Swapping residues in a nanobody against a YbaK domain protein

The target was a YbaK/aminoacyl-tRNA synthetase-associated domain-containing protein from Bacillota.

Target sequence: MYIDPVCHTGRPSDQRIPQEEAVYDKLEELGIEFARVDHDHADTMEDCLKIESILGAKICKNLFLCNRQQTEFYLLMMPGDKPFKTKFLSAQLGCSRLSFADENHMRDYLSTIPGSVSALELLFDKENKVRLVIDRDLMNDEYISGHPGISTSTIRLKKEDLLKYVQAVGHEPTYIDLPDPRTMEE

Starting nanobody, numbered sequentially along the chain: QVQLVESGGGLVQAGASLRLSCAASGSISFDDPFIMGWYRQAPGKQRELVAAIDSEDDSTNYADSVKGRFTISRDRAKNMVYLQMNSLKPEDTAVYYCNFKGLIGFSERDSWGQGTQVTVSS

Predicted complex (target, then binder):
Amino acid sequence: MYIDPVCHTGRPSDQRIPQEEAVYDKLEELGIEFARVDHDHADTMEDCLKIESILGAKICKNLFLCNRQQTEFYLLMMPGDKPFKTKFLSAQLGCSRLSFADENHMRDYLSTIPGSVSALELLFDKENKVRLVIDRDLMNDEYISGHPGISTSTIRLKKEDLLKYVQAVGHEPTYIDLPDPRTMEE
Amino acid sequence: QVQLVESGGGLVQAGASLRLSCAASGSISFDDPFIMGWYRQAPGKQRELVAAIDSEDDSTNYADSVKGRFTISRDRAKNMVYLQMNSLKPEDTAVYYCNFKGLIGFSERDSWGQGTQVTVSS
Repeated sequence: MYIDPVCHTGRPSDQRIPQEEAVYDKLEELGIEFARVDHDHADTMEDCLKIESILGAKICKNLFLCNRQQTEFYLLMMPGDKPFKTKFLSAQLGCSRLSFADENHMRDYLSTIPGSVSALELLFDKENKVRLVIDRDLMNDEYISGHPGISTSTIRLKKEDLLKYVQAVGHEPTYIDLPDPRTMEE
Repeated sequence: QVQLVESGGGLVQAGASLRLSCAASGSISFDDPFIMGWYRQAPGKQRELVAAIDSEDDSTNYADSVKGRFTISRDRAKNMVYLQMNSLKPEDTAVYYCNFKGLIGFSERDSWGQGTQVTVSS
């Protein structure tokens, strides 16, 4: 698997797919600075850690979830090294049990596919079908990472700039405090 | 990378039973929740959900057309998922695909097996 060893500033000079270009257009419109690493699809934790090292920011978990009836959709951002348990999320949101949403809704609402989901794709959710949920522990870091419409690039931007971006595209985050199951041992 | 390997398909008479197995291996994040299940695709039709099982509590979801006849289960220790198919009908004829929805590293992935043919003759 190839990872460009250079962390670039800003958008690439070559032409990219429309979804990637749209994310870069919005970031530039908002005056948001970002760093970028281009890479092949990351298929292992080792690959993700290499990308983190070059990028200078942790890669977070991005989970696209829905209720059983498939009428409520959520994008959860949480620390990559924290195990996720759906019961903790459902309890804090005061909703019924959540599970992974299917690929069709990911394409319909976020114009993306599994492996490319991040808060940056909320740009494409014009009807606000997806509710953004952030584990507050992510706000302890100066930078947050995401995919700019494609799984073969990862960008980092300041956490304040991510919040500026998602608000500008019509999404106000809900903050939660997910417990770390490893620290909750009997 | 996740590998899903199906087995147990074949040709049977209407009213018979079959048990499908799916073995999952690779870089799966088993500390995080995942869904495994079975989809099927008959010739000229769209792939449809048959049964799914949630890793956290083993809760299940079935298509209406198979409720009461099919049972999904799993062996947590072996990362195996099974579909017990009873009272088979010709309408159940399809290629059956194992599916995994979960995390590989930090990324949500939707992975599929190669499929196993089930044919039910009248």

Nothing was measured in a lab: structures and outcomes alike were a model's predictions.

Trial 1 was D32I + E108D. In CDR1, D32 formed a salt bridge with target K61 and hydrogen-bonded to the F84 backbone; in CDR3, E108 touched target F100 and bonded to the F64 and G115 backbones. The modelled interface deteriorated. D108 kept those backbone bonds, whereas I32 merely rested against K61 and F84. Losing the charge pair was a plausible cause, though neither swap was isolated.

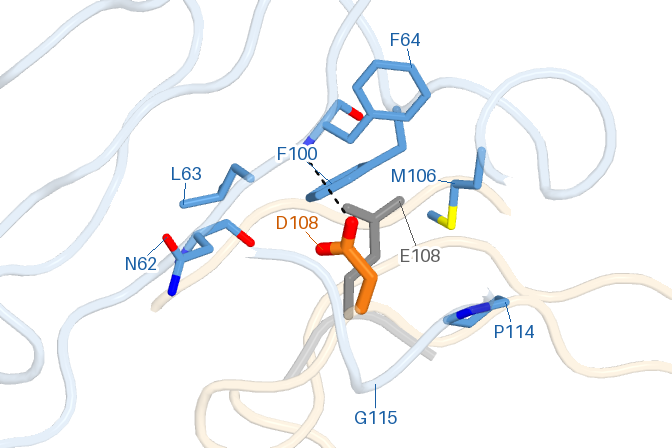
E108D near target F64, F100 and G115, with the old side chain gray, the new one orange and target residues blue. The close-ups each come from a single predicted structure, whose polar contacts are dashed; the text goes by what most predictions agree on, which may be fewer bonds.

Trial 2, D32H, changed only the aspartate paired with target K61. By the model, this design was less likely to bind. Histidine grazed K61 and lost the bond to target F84, suggesting that this site favored a negatively charged hydrogen-bond acceptor.

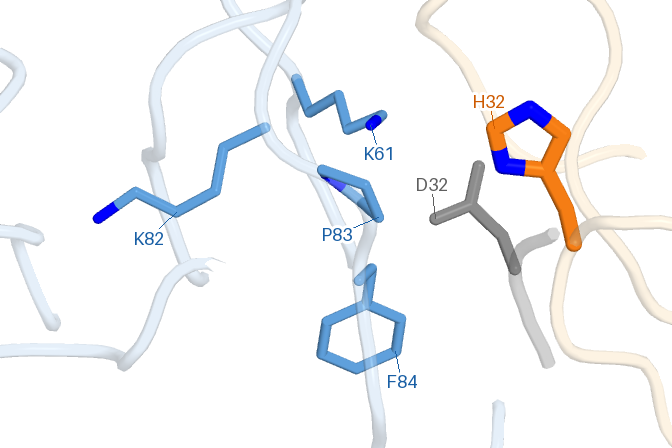
D32H beside target K61 and F84.

Trial 3, E108Q, put an amide in place of the acid lying by target F64, F100 and G115. The modelled interface improved, and this design became the parent sequence. Q108 kept the old contacts, added a bond to the target's A101 backbone and nestled against F64 and M106. An amide can donate hydrogen bonds and is easier to bury than a charge, which probably suited these nonpolar surroundings.

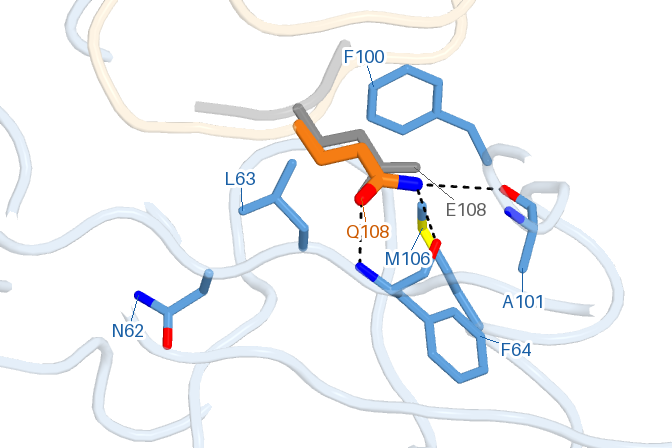
E108Q among target F64, F100, A101 and M106.

Trial 4 was P33T + D54Q. P33 leaned on target F84, while D54, in CDR2, formed a salt bridge with target R97. The pair was expected to help, and both joined the parent sequence. T33 hydrogen-bonded to the target backbone at F84 and T86, and Q54 to T86 and R97. Threonine offers a backbone NH and a hydroxyl that proline lacks, which may have mattered, but the credit could not be divided.

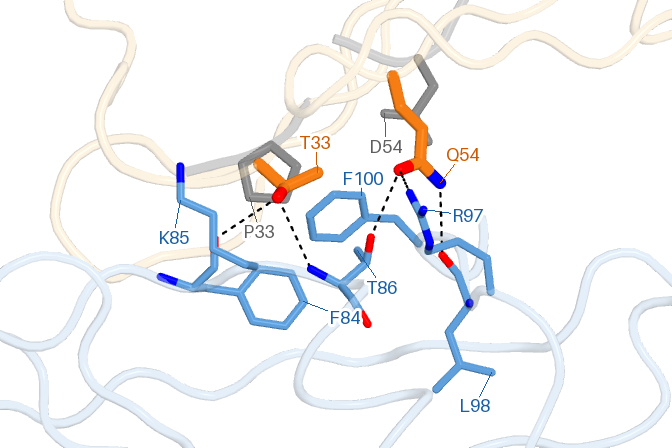
P33T + D54Q with target F84, T86 and R97.

Trial 5 was D31E + S107Q. D31 touched target P83 and bonded through its backbone to K85; S107 sat against target G115. Predicted binding hardly changed. Those contacts persisted, and a new bond from Q107 to target H147 apparently added little.

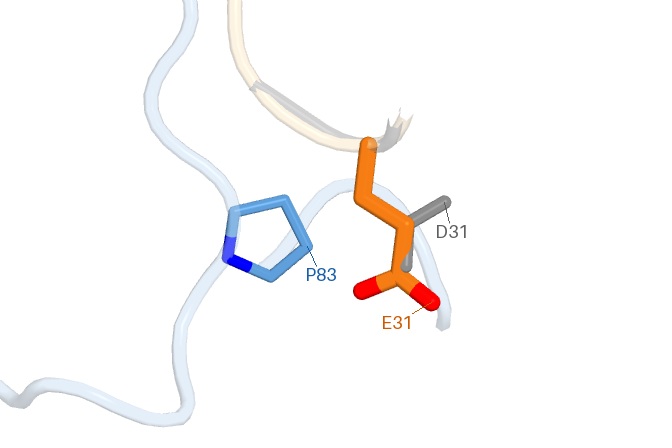
D31E next to target P83.

Trial 6, F106G, removed a CDR3 ring that lay against target M45, C48, I59, K61 and G80. The modelled interface held about level, and the parent sequence kept F106. Glycine only brushed target C60, K61 and N62, so the ring seemed dispensable despite its broad contact.

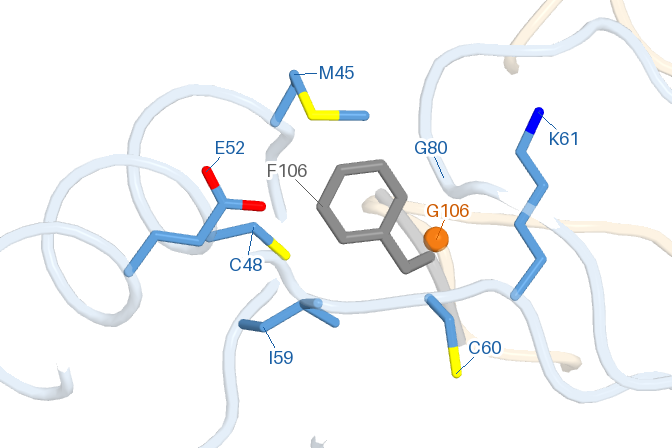
F106G by target M45, C48, I59 and K61.

Trial 7, F106M + S107Q, replaced the same ring along with the serine against target G115. The pair was expected neither to help nor to hurt. Methionine, also hydrophobic, covered the ring's patch, and Q107 again reached target H147 without evident benefit.

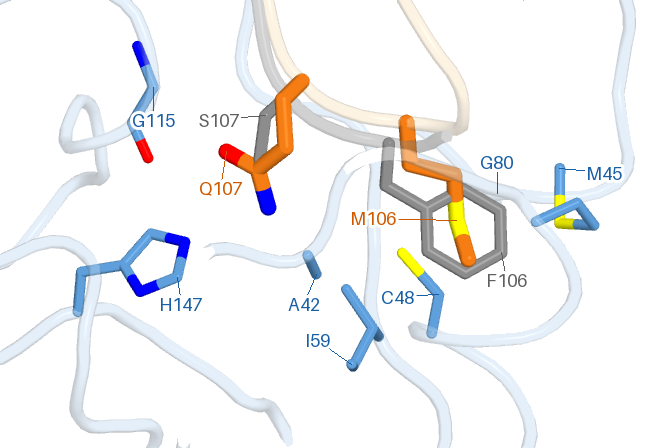
F106M + S107Q with target M45, I59, G115 and H147.

Trial 8, I104F, enlarged a CDR3 residue touching target D43. The design was less likely to bind, by the model. F104 still met D43, but binder T33 and R109 lost their bonds to the target's T86 and A42 backbones, and binder D110 left target P114. The bulky ring may have shifted how the nanobody sat.

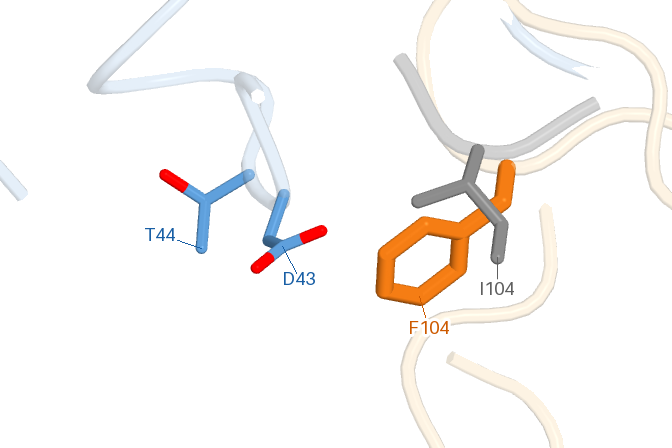
I104F beside target D43 and T44.

Trial 9 was R109Y + D110Y. R109 paired with target D43 and bonded to the A42 backbone; D110 touched target P114 and bonded to the E103 backbone, close to that residue's like charge. The modelled interface was about as good as before. Y109 had no stable partner, while Y110 spread over target F100, A101, E103, M106 and P114, so a gain may have offset a loss.

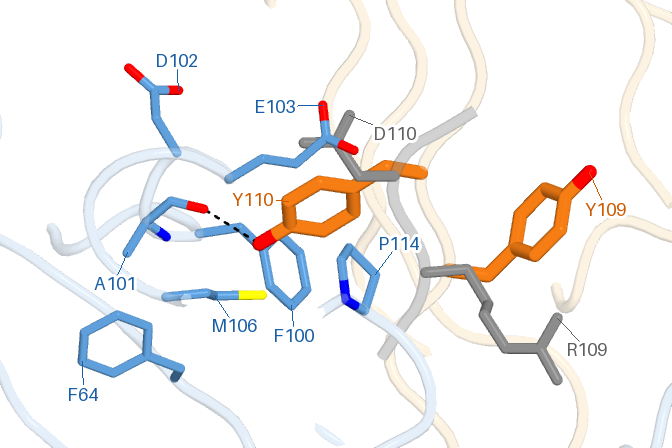
R109Y + D110Y with target F100, E103, M106 and P114.

Trial 10 was G105I + F106L. G105 skimmed target T44, M45 and C48, beside the hydrophobic patch under binder F106. By the model, binding was about equally likely. I105 settled against target D43, T44 and M45, and L106 kept most of the ring's contacts. Binder R109, however, lost its links to target A42 and D43, perhaps cancelling any gain.

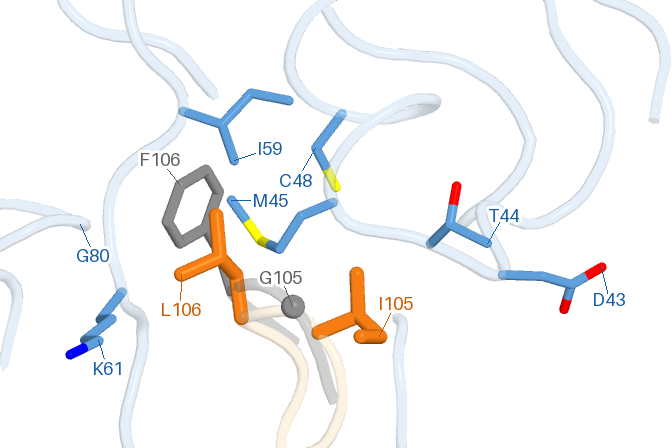
G105I + F106L near target D43, T44, M45 and I59.

Trial 11 was I35E + F106G. I35, in CDR1, touched target S99 and F100, and F106 covered the patch around target M45 and I59. The modelled interface improved, and both swaps entered the parent sequence. E35 touched F100, G106 bonded backbone to backbone with target N62, and target D102 gained a hydrogen bond from binder framework residue Y39 and a salt bridge from binder K101. Since F106G alone had been neutral, I35E probably made the difference, by itself or together with the flexible glycine.

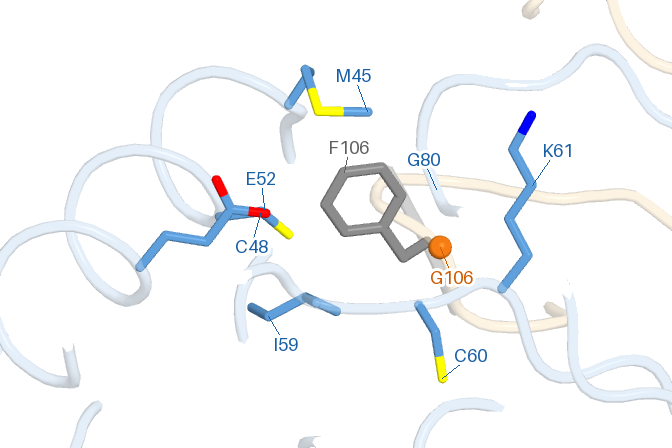
F106G with target M45, I59, C60 and K61.

Trial 12, I104L, reshaped the side chain against target D43. Little effect on binding was expected. Leucine kept that contact, suggesting that the site tolerated an aliphatic residue of equal size better than the larger ring.

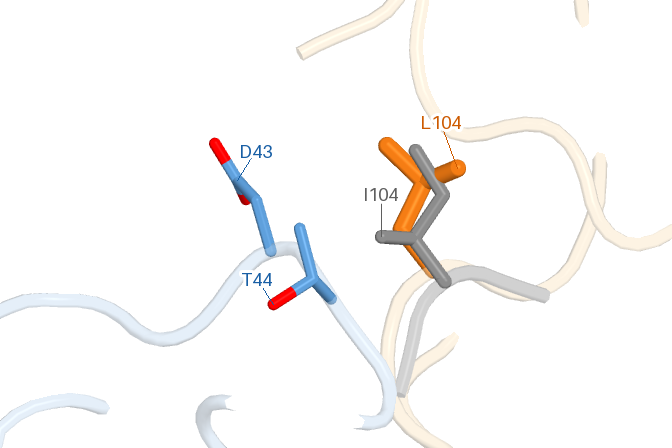
I104L beside target D43 and T44.

Trial 13, S107R, replaced the serine against target G115. The modelled interface neither improved nor deteriorated appreciably. R107 bonded to the G115 backbone, but binder Y39 and K101 lost their polar links to target D102, and G106 its bond to target N62. New bonds may have balanced the lost ones.

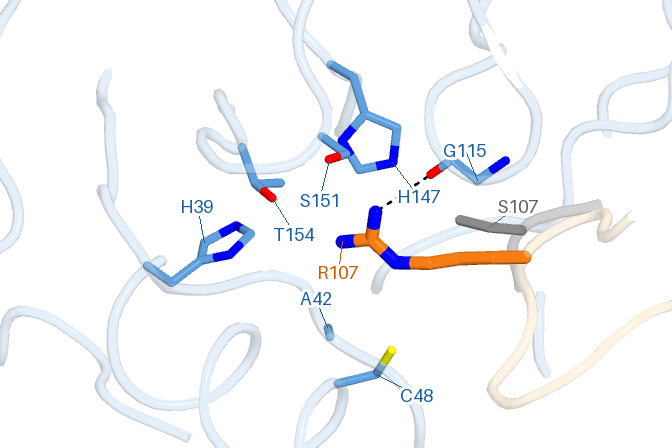
S107R near target G115 and H147.

Trial 14, K101Y, replaced the CDR3 lysine that touched target F100 and paired with D102. This swap was expected to hurt. Tyrosine touched both residues, but the salt bridge vanished, as did binder Y39's bond to D102. Those links had also gone in trial 13 without harm, so losing the positive charge itself, or fitting a ring here, may have been the cost.

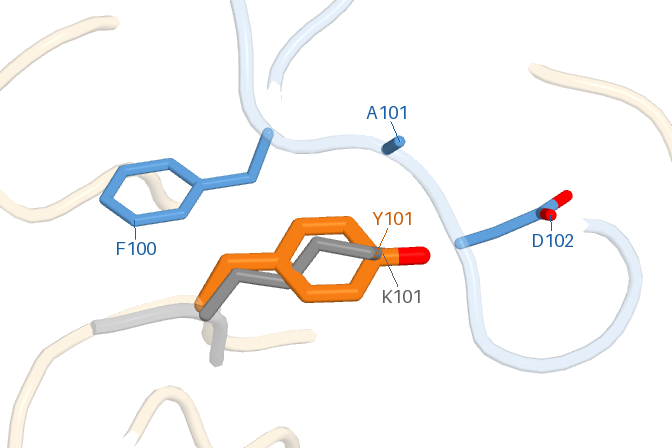
K101Y by target F100, A101 and D102.

Trial 15, G106D, added a side chain where the binder backbone bonded to target N62. The design was about as likely to bind, by the model. D106 kept that bond, touched target C48 and I59 and bonded to H147, another hint that side-chain contacts here counted for little.

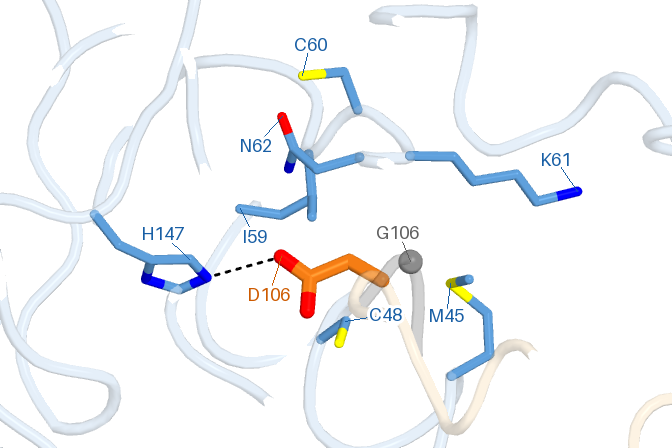
G106D among target C48, I59, N62 and H147.

Trial 16, E56L, replaced a CDR2 glutamate that lay along target K85, T86 and K87, bonded to the backbone there and paired with R97. The modelled interface stayed roughly level. Leucine retained only the K85 contact, and the contacts did not explain why such a loss was tolerated.

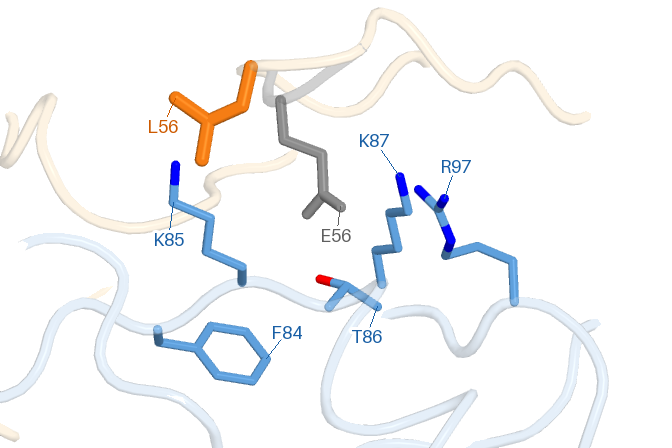
E56L with target K85, T86, K87 and R97.

Trial 17, D110E, lengthened the acid touching target P114 near E103. It was expected to make little difference. E110 bonded to the E103 backbone, but the like charges stayed close, so any repulsion probably remained. Binder Y39 and K101 again lost their polar links to target D102 without a net penalty.

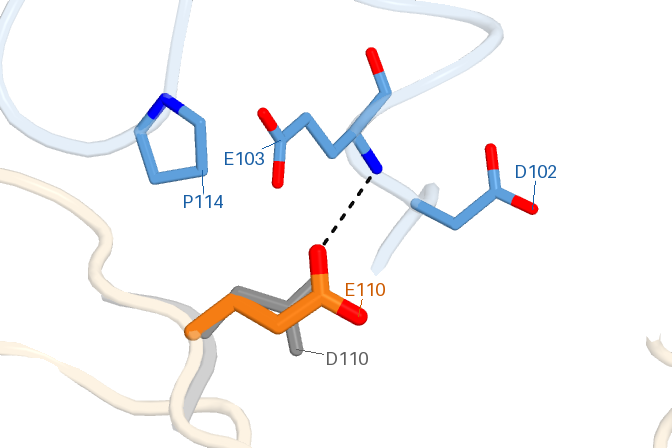
D110E near target D102, E103 and P114.

Trial 18 repeated D31E + S107Q on the newer parent sequence, where D31 bonded to target K85 and S107 touched target G115. Once more, predicted binding barely moved. E31 reached target P83 and Q107 bonded to target H147, contacts that seemed to contribute little.

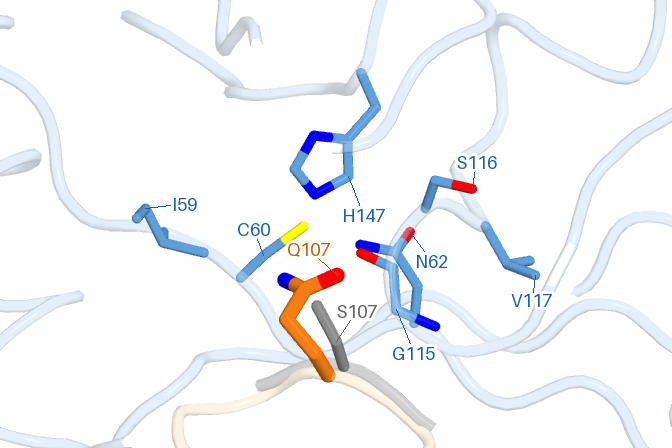
S107Q beside target G115 and H147.

The best design came from trial 11 and carried P33T + I35E + D54Q + F106G + E108Q. By the model, it was far more likely to bind than the starting nanobody.

Final sequence: QVQLVESGGGLVQAGASLRLSCAASGSISFDDTFEMGWYRQAPGKQRELVAAIQSEDDSTNYADSVKGRFTISRDRAKNMVYLQMNSLKPEDTAVYYCNFKGLIGGSQRDSWGQGTQVTVSS

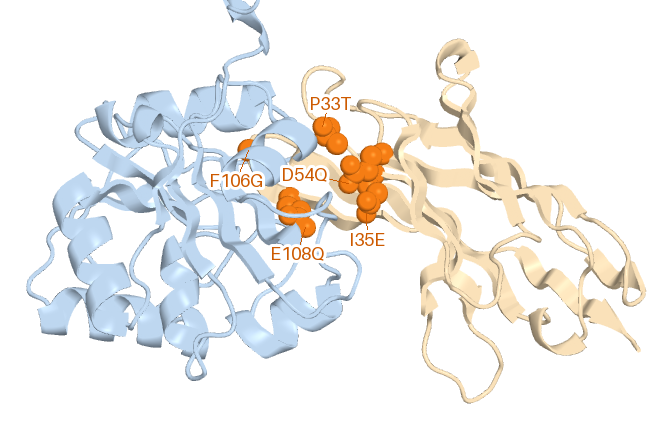
The final complex, with the target pale blue, the binder pale orange and side chains that differ from the start as orange spheres.

Against this target, the predictions favored polar groups that met its backbone, supported by charge pairs. The clearest preferences in the binder were aspartate at 32, facing target K61 and F84; a neutral amide at 108, among target F64, F100 and A101; and lysine at 101, beside target D102. They also favored the hydrogen-bonding pair T33 and Q54 along target F84, T86 and R97, and acidic E35 with G106, each supported only as a pair.

The swaps to avoid were those that removed the binder's acid at 32 or put an aromatic ring at 101 or 104, where the latter position did better with isoleucine or leucine. Binder positions 31, 56, 106, 107 and 110 tolerated the changes tried, and extra side-chain contacts there did not by themselves improve predicted binding.